# A nanobody against IgGFc-binding protein

The target was human IgGFc-binding protein (FCGBP).

Target sequence: AECQAWGDPHYVTLDGHRFNFQGTCEYLLSAPCHGPPLGAENFTVTVANEHRGSQAVSYTRSVTLQIYNHSLTLSARWPRKLQVDGVFVTLPFQLDSLLHAHLSGADVVVTTTSGLSLAFDGDSFVRLRVPAAYAGSLCGLCGNYNQDPADDLKAVGGKPAGWQVGGAQGCGECVSKPCPSPCT

Starting nanobody, numbered sequentially along the chain: EVQLLESGGGEVQPGGSLRLSCAASGFRFDWHEIHWYRQAPGKQREWVSVITSAGKTYYAESVKGRFTISRDNAKNTLYLQMSSLRAEDTAVYYCARDLHEYYDVKYWGQGTLVTVKP

Predicted starting complex, target first:
Amino acid sequence: AECQAWGDPHYVTLDGHRFNFQGTCEYLLSAPCHGPPLGAENFTVTVANEHRGSQAVSYTRSVTLQIYNHSLTLSARWPRKLQVDGVFVTLPFQLDSLLHAHLSGADVVVTTTSGLSLAFDGDSFVRLRVPAAYAGSLCGLCGNYNQDPADDLKAVGGKPAGWQVGGAQGCGECVSKPCPSPCT
Amino acid sequence: EVQLLESGGGEVQPGGSLRLSCAASGFRFDWHEIHWYRQAPGKQREWVSVITSAGKTYYAESVKGRFTISRDNAKNTLYLQMSSLRAEDTAVYYCARDLHEYYDVKYWGQGTLVTVKP
């Protein structure tokens, strides 16, 4: 199944639930929150969002995959590039037999031996494909992967902001100085 | 490549109406907020209006109640319906997509001139 975030932004979960959410912090997109299924690799995917014009909407600025004790980041600030553990690498990139990253048009695409696939177009479009082995084990903006779209935001009371994992409450700007006025 | 092309400008009497269009290509139009800006002679560009991908609209105070922004995603076209036009609405009107940095619009059209005759 595939989870997507696109535009300003729209989301579709692994279970097909659609919603819009304009937060500007760092959010959990998907992870096995109670540990991965037996034999499956643990991972975490997070997004960091930003305004790009009006304060009415936001866009995905970057996406980070943590897997195999490495951190892989794709960003609109440097399209068509990949950072691994904070260092730019040459594409195509191979990490042993564990994962491969390459360019496909505007996208940087990361695929893992476990069957995860993450793509980012260097602008705002994130695609995360997750193998069926993870069904029922996931949490985050991409939902719990149980084929029931109605419960995908239940763990956060229907409020996607509940998946915030970084940044200041509500605005994402307060870490090292007084927060500016909330997004008004 | 991203392209934005405004049309529909012209001369109009005070109190009149005019509809501007902006044809978009080179990107997923239905994914983005799109703005109208205008620039009167000798003045800095000013923001006029925005419409989000979901269709929510916002307006500068100077045009609120007189201008209506809309979009047709099937035609990749943005519109600005202007009514009750005034001399101070005389400007080159631009459609614009996304600010990539706080103070700069990343993609502009070439503009279309609206003249409201005194």

Every structure and outcome here reflects a computed view of the interface, and none was measured in a lab.

## CDR2 and the target's D8–H10 segment

The first step paired S53→N in CDR2 with H100→L in CDR3: a worse predicted binder. Binder S53 had hydrogen-bonded to target D8 and H10, whereas binder H100 only grazed target R52. The variant could not be placed reliably. Disturbing the serine's bonds seemed the likelier cause, though neither substitution was tested alone. The start remained the parent sequence.

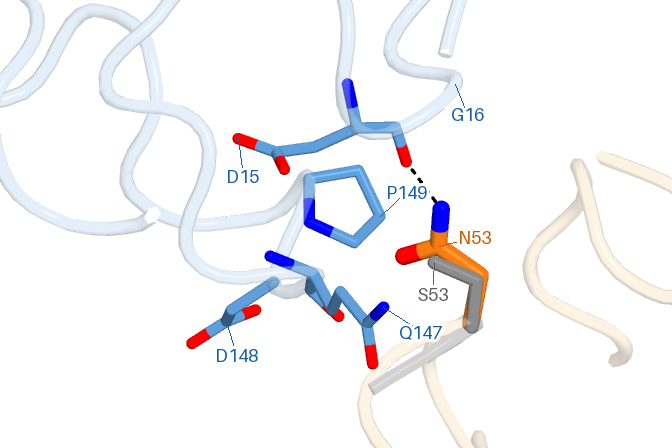
S53→N, with the old binder laid onto the new pose, showing the old side chain in gray, the new in orange, and target D15, G16, Q147, D148 and P149 in blue. These views use one predicted model apiece and draw its polar contacts as dashes; only those that persist from model to model count as bonds in the text.

## CDR1 against target W6, F125 and Y59

W31→Y with H32→F probably hurt predicted binding. Binder W31 had rested against target W6, G7 and F125, its backbone bonded to that of target D8, while binder H32 leaned on target Y59. Both replacements were aromatic, yet no dependable pose emerged, and the pair was dropped.

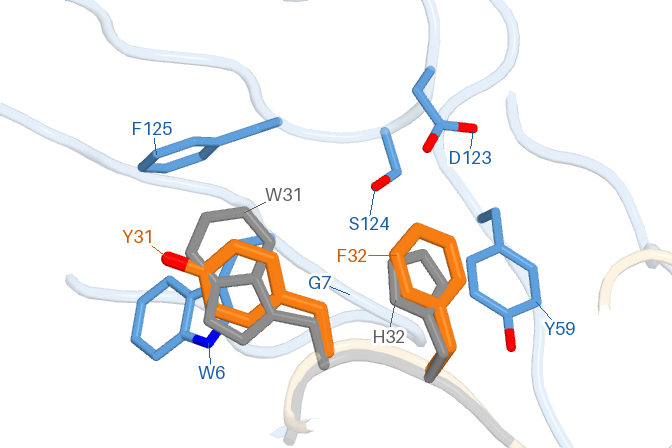
W31→Y and H32→F, with target W6, G7, Y59 and D123–F125.

The W31→K, H32→W mutant was expected to bind less avidly than the parent sequence. It put a flexible, charged chain where an indole had met the target's aromatic rings, and added bulk next door. Either could have been costly, but the pose was too uncertain to tell.

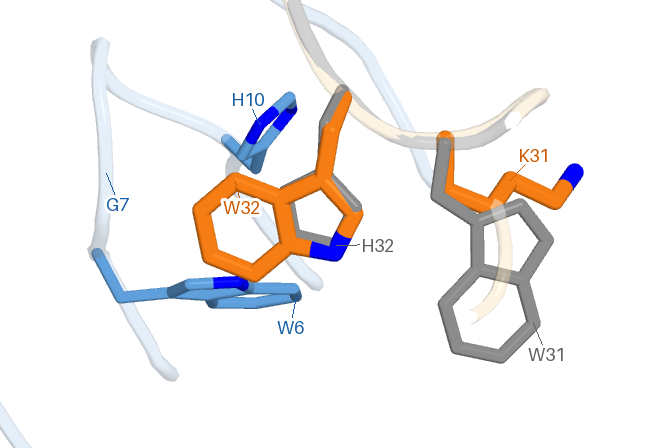
W31→K and H32→W, with the old binder superposed on the new pose, and target W6, G7 and H10.

H32→Y with E33→A made predicted binding stronger. The tyrosine kept the contact with target Y59 and reached on to target D123 and S124, packing against and hydrogen-bonding to them. The alanine gave up the glutamate's side-chain bonds to target S54 and Y59, but still touched target V57, and its backbone now bonded to target D8 as well as Y59. The tyrosine's longer reach may have helped, as may removing an acid near target D8. Both substitutions were carried forward.

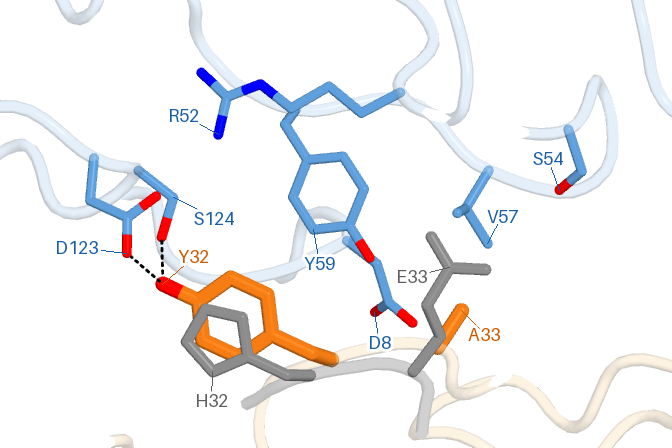
H32→Y and E33→A, with target D8, R52, S54, V57, Y59, D123 and S124.

## CDR3 between target R52 and D123

Next came R97→Y with L99→Q: a worse binder, as modelled. Binder R97 had formed a salt bridge with target D123, and the backbone of binder L99 had paired with target R52 and G53. The tyrosine found no lasting partner, and the glutamine merely brushed target R52. The pose also shifted, and binder Y32 lost its hold on target S124. Neither substitution was kept.

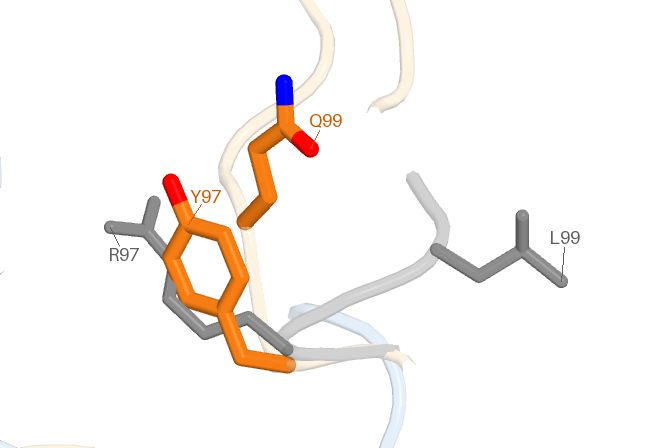
R97→Y and L99→Q, with the old binder laid onto the new pose and no target residue near enough to draw.

## Contacts with target S54, H10 and N20

H35→N in CDR1 with A54→E in CDR2 seemed to help predicted binding. The asparagine barely reached target S54, against which the histidine had packed. The glutamate, however, lay against target H10 and hydrogen-bonded to target N20, which the alanine had only skimmed. Those new contacts offered a plausible explanation, although the substitutions were not separated. Both entered the parent sequence.

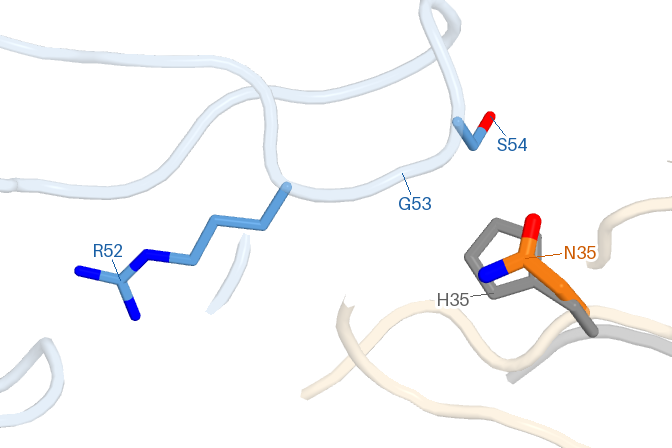
H35→N, with target R52, G53 and S54.

The W31→M, E54→A mutant was predicted to bind far less avidly than the parent sequence. It removed both the indole that met target W6 and F125 and the glutamate that reached target H10 and N20. No trustworthy pose remained, and the loss could not be apportioned between them.

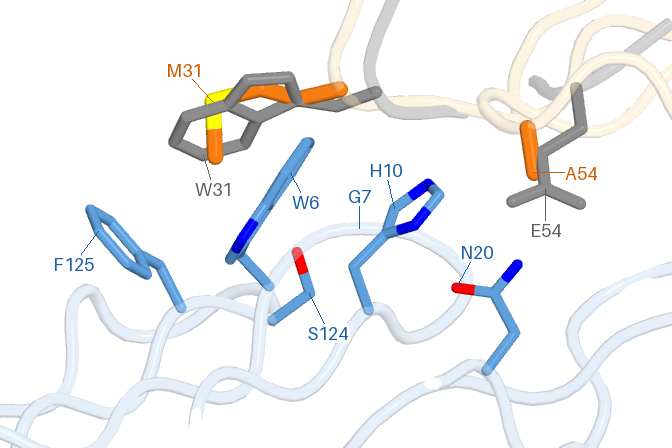
W31→M and E54→A, with target W6, G7, H10, N20, S124 and F125.

## CDR3 beside target R52

R97→V on its own made computed binding far weaker and left the pose unresolved. A short, neutral valine could not replace the salt bridge to target D123. That bridge apparently outweighed any repulsion between the binder's arginine and nearby target R52, and the arginine stayed.

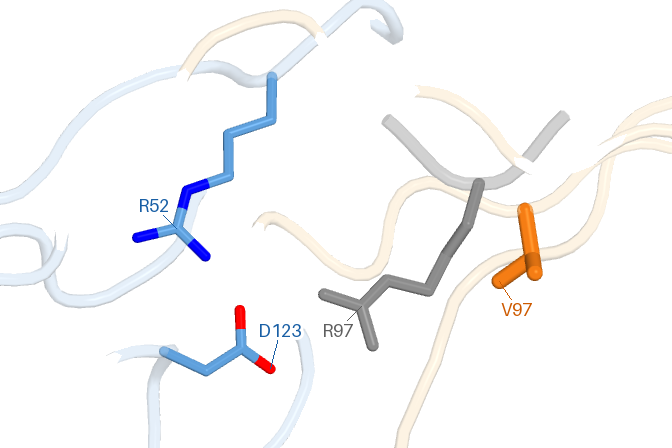
R97→V, with target R52 and D123.

Then came H100→N: essentially no change in predicted binding. The histidine had no persistent contact, while the asparagine bonded to the backbone of target H51 and lay against target R52. Elsewhere, binder E54 switched its hydrogen bond from target N20 to H10, and binder V50 left target S54. Gains and losses may have cancelled, and the parent sequence stood.

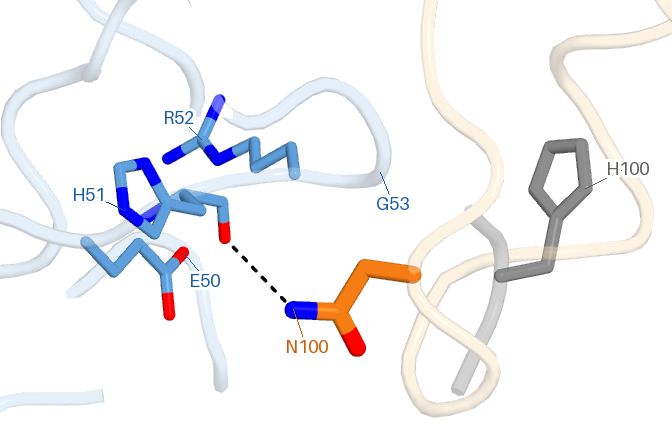
H100→N, with the old binder superposed on the new pose, and target E50–G53.

## CDR2 against target A56 and V57

T52→Y appeared to hurt modelled binding. The threonine had sat against target V57; the tyrosine instead reached target Q22 and bonded to the backbone of target A56. Meanwhile, the backbone bonds from binder W31 to target D8 and from binder A33 to target Y59 disappeared. Despite some new contacts, the larger ring seemed to unsettle CDR1, and it was not retained.

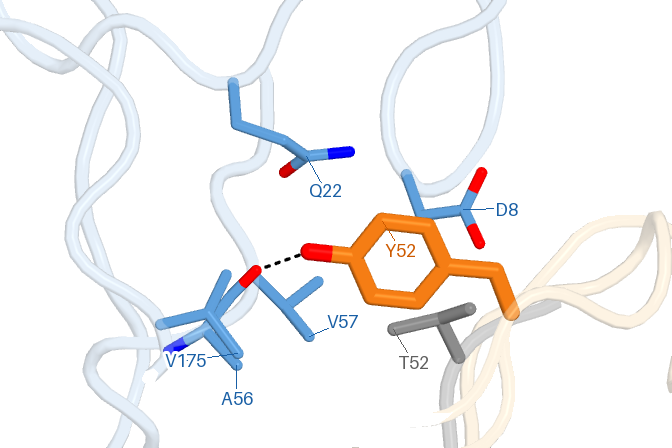
T52→Y, with target D8, Q22, A56, V57 and V175.

## CDR3 along target E50–G53

The H100→R mutant was expected to bind slightly more avidly than the parent sequence, and replaced it. Where the histidine had held nothing steadily, the arginine lay along target R52 and formed a salt bridge with target D123. Binder Y102 also gained a hydrogen bond to target E50, and binder D98 no longer sat close to the like-charged target D123. Putting another positive charge beside target R52 may have limited the benefit.

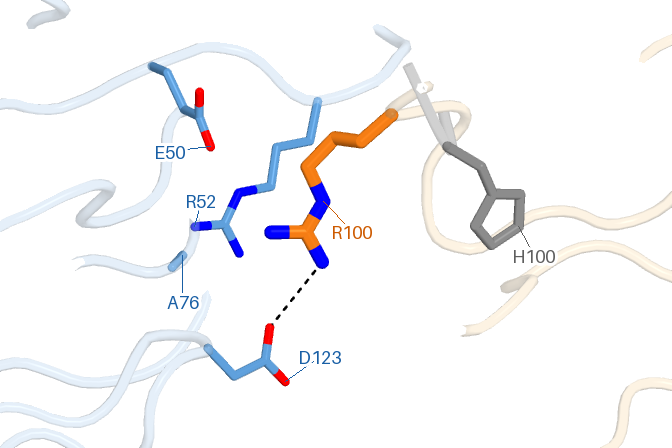
H100→R, with target E50, R52, A76 and D123.

Y102→D left predicted binding about the same. The tyrosine had bonded to target E50 and rested on target R77, whereas the aspartate made no stable contact. Binder Y103 picked up a bond to target R77, and binder W47 and V50 met target V175, perhaps compensating. The parent sequence kept its tyrosine.

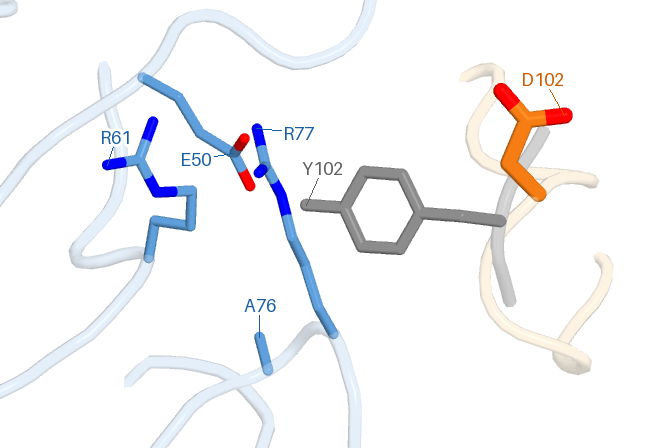
Y102→D, with target E50, R61, A76 and R77.

The next step was L99→Q alone: a worse predicted binder. The backbone bond to target R52 survived, and the glutamine added contact with target G53, so the local contacts did not explain the decline. The cost may have been indirect, since binder Y102 lost target E50 and R77, and binder D98 again approached target D123. Leucine stayed.

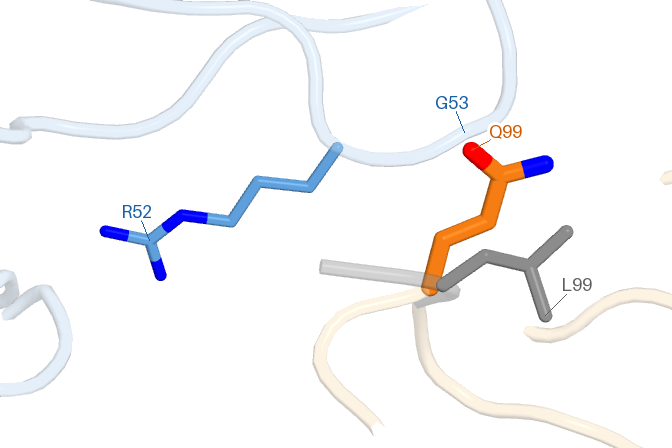
L99→Q, with target R52 and G53.

## CDR2 beside target S54

V50→T seemed to help computed binding. The valine had simply packed against target S54; the threonine hydrogen-bonded to it and touched target A56. Threonine has nearly valine's shape with a hydroxyl in place of a methyl, so it likely suited the serine without needing more room. Binder Y102 and Y103 also gained packing against target E50 and P79, respectively. The substitution was carried forward.

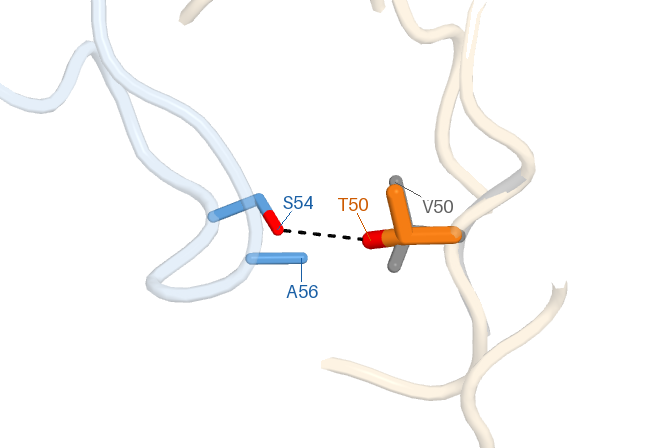
V50→T, with target S54 and A56.

## Aromatic residues near target D123 and F125

The Y107→F mutant was predicted to bind slightly less avidly than the parent sequence. This CDR3 tyrosine had only just reached target D123, and without the hydroxyl even that contact lapsed. Hydrogen bonds from binder E54 to target N20 and from binder Y102 to target E50 also went, which may account for the small loss.

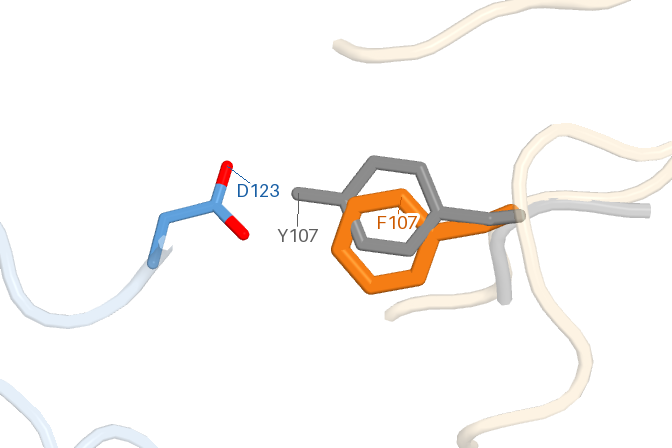
Y107→F, with target D123.

W31→F made modelled binding far weaker. Like the tryptophan, the phenylalanine met target W6 and F125 and kept the backbone bond to target D8, so these contacts did not explain the size of the drop. The broader indole may have filled the site better and steadied the interface, since binder T52 and Y103 now lost target V57 and P79, respectively. Tryptophan was retained.

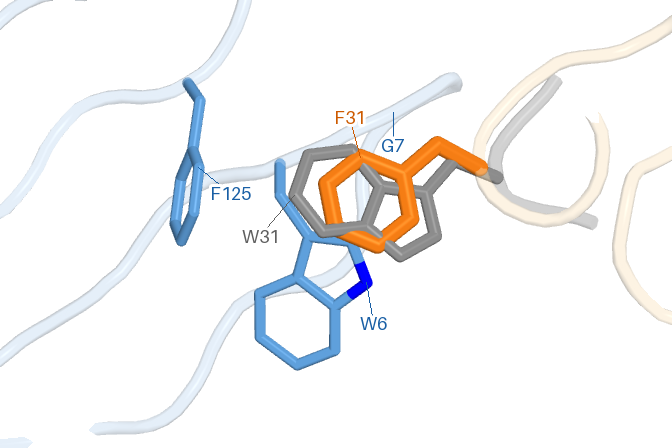
W31→F, with target W6, G7 and F125.

## CDR2 and the target's G53–A56 loop

Then came T50→R: a far worse predicted binder. The threonine had fitted against target S54 and A56, but with arginine no credible pose formed. A long, charged side chain probably lacked room where the compact valine and threonine had both been accommodated.

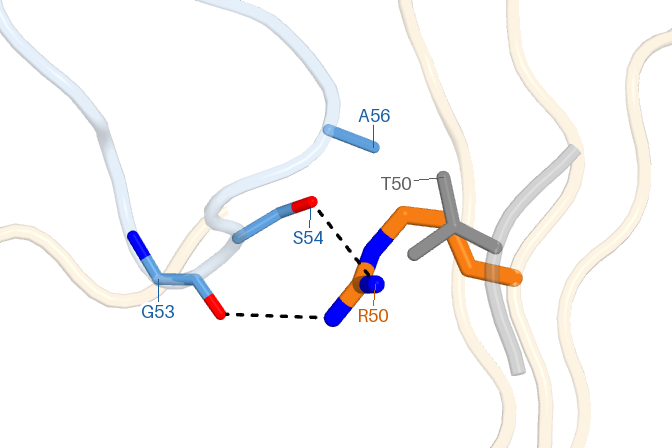
T50→R, with target G53, S54 and A56.

## The interface as a whole

The best design was the one produced by V50→T. It carried H32→Y, E33→A, H35→N, V50→T, A54→E and H100→R, and was predicted to bind far better than the start, with a confidently modelled interface.

Its sequence: EVQLLESGGGEVQPGGSLRLSCAASGFRFDWYAINWYRQAPGKQREWVSTITSEGKTYYAESVKGRFTISRDNAKNTLYLQMSSLRAEDTAVYYCARDLREYYDVKYWGQGTLVTVKP

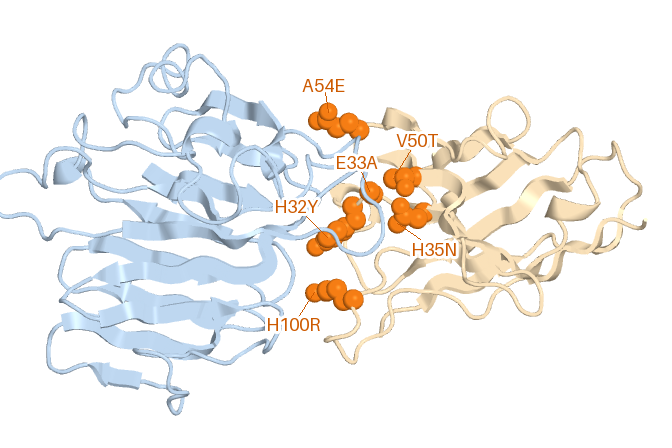
The final complex, with the target pale blue, the binder pale orange, and side chains that differ from the start as orange spheres.

The predictions favored a binder anchored by tryptophan at 31, against target W6 and F125, and arginine at 97, paired with target D123. Every variant that replaced either fared worse or probably worse, and a single substitution at each was enough for a large predicted loss.

In CDR2 they favored compact, hydroxyl-bearing residues: threonine at 50 for target S54, threonine at 52 against target V57 and, less certainly, serine at 53 for target D8 and H10. Binder Y32 with A33, and N35 with E54, were supported as pairs. In CDR3, leucine was preferred to glutamine at 99, arginine at 100 added a little, tyrosine had a slight edge over phenylalanine at 107, and position 102 tolerated aspartate.

The predictions argued against bulk at binder positions 50 and 52, a smaller ring at 31, and loss of the positive charge at 97. A new hydrogen bond was no guarantee of better predicted binding when established contacts slipped elsewhere.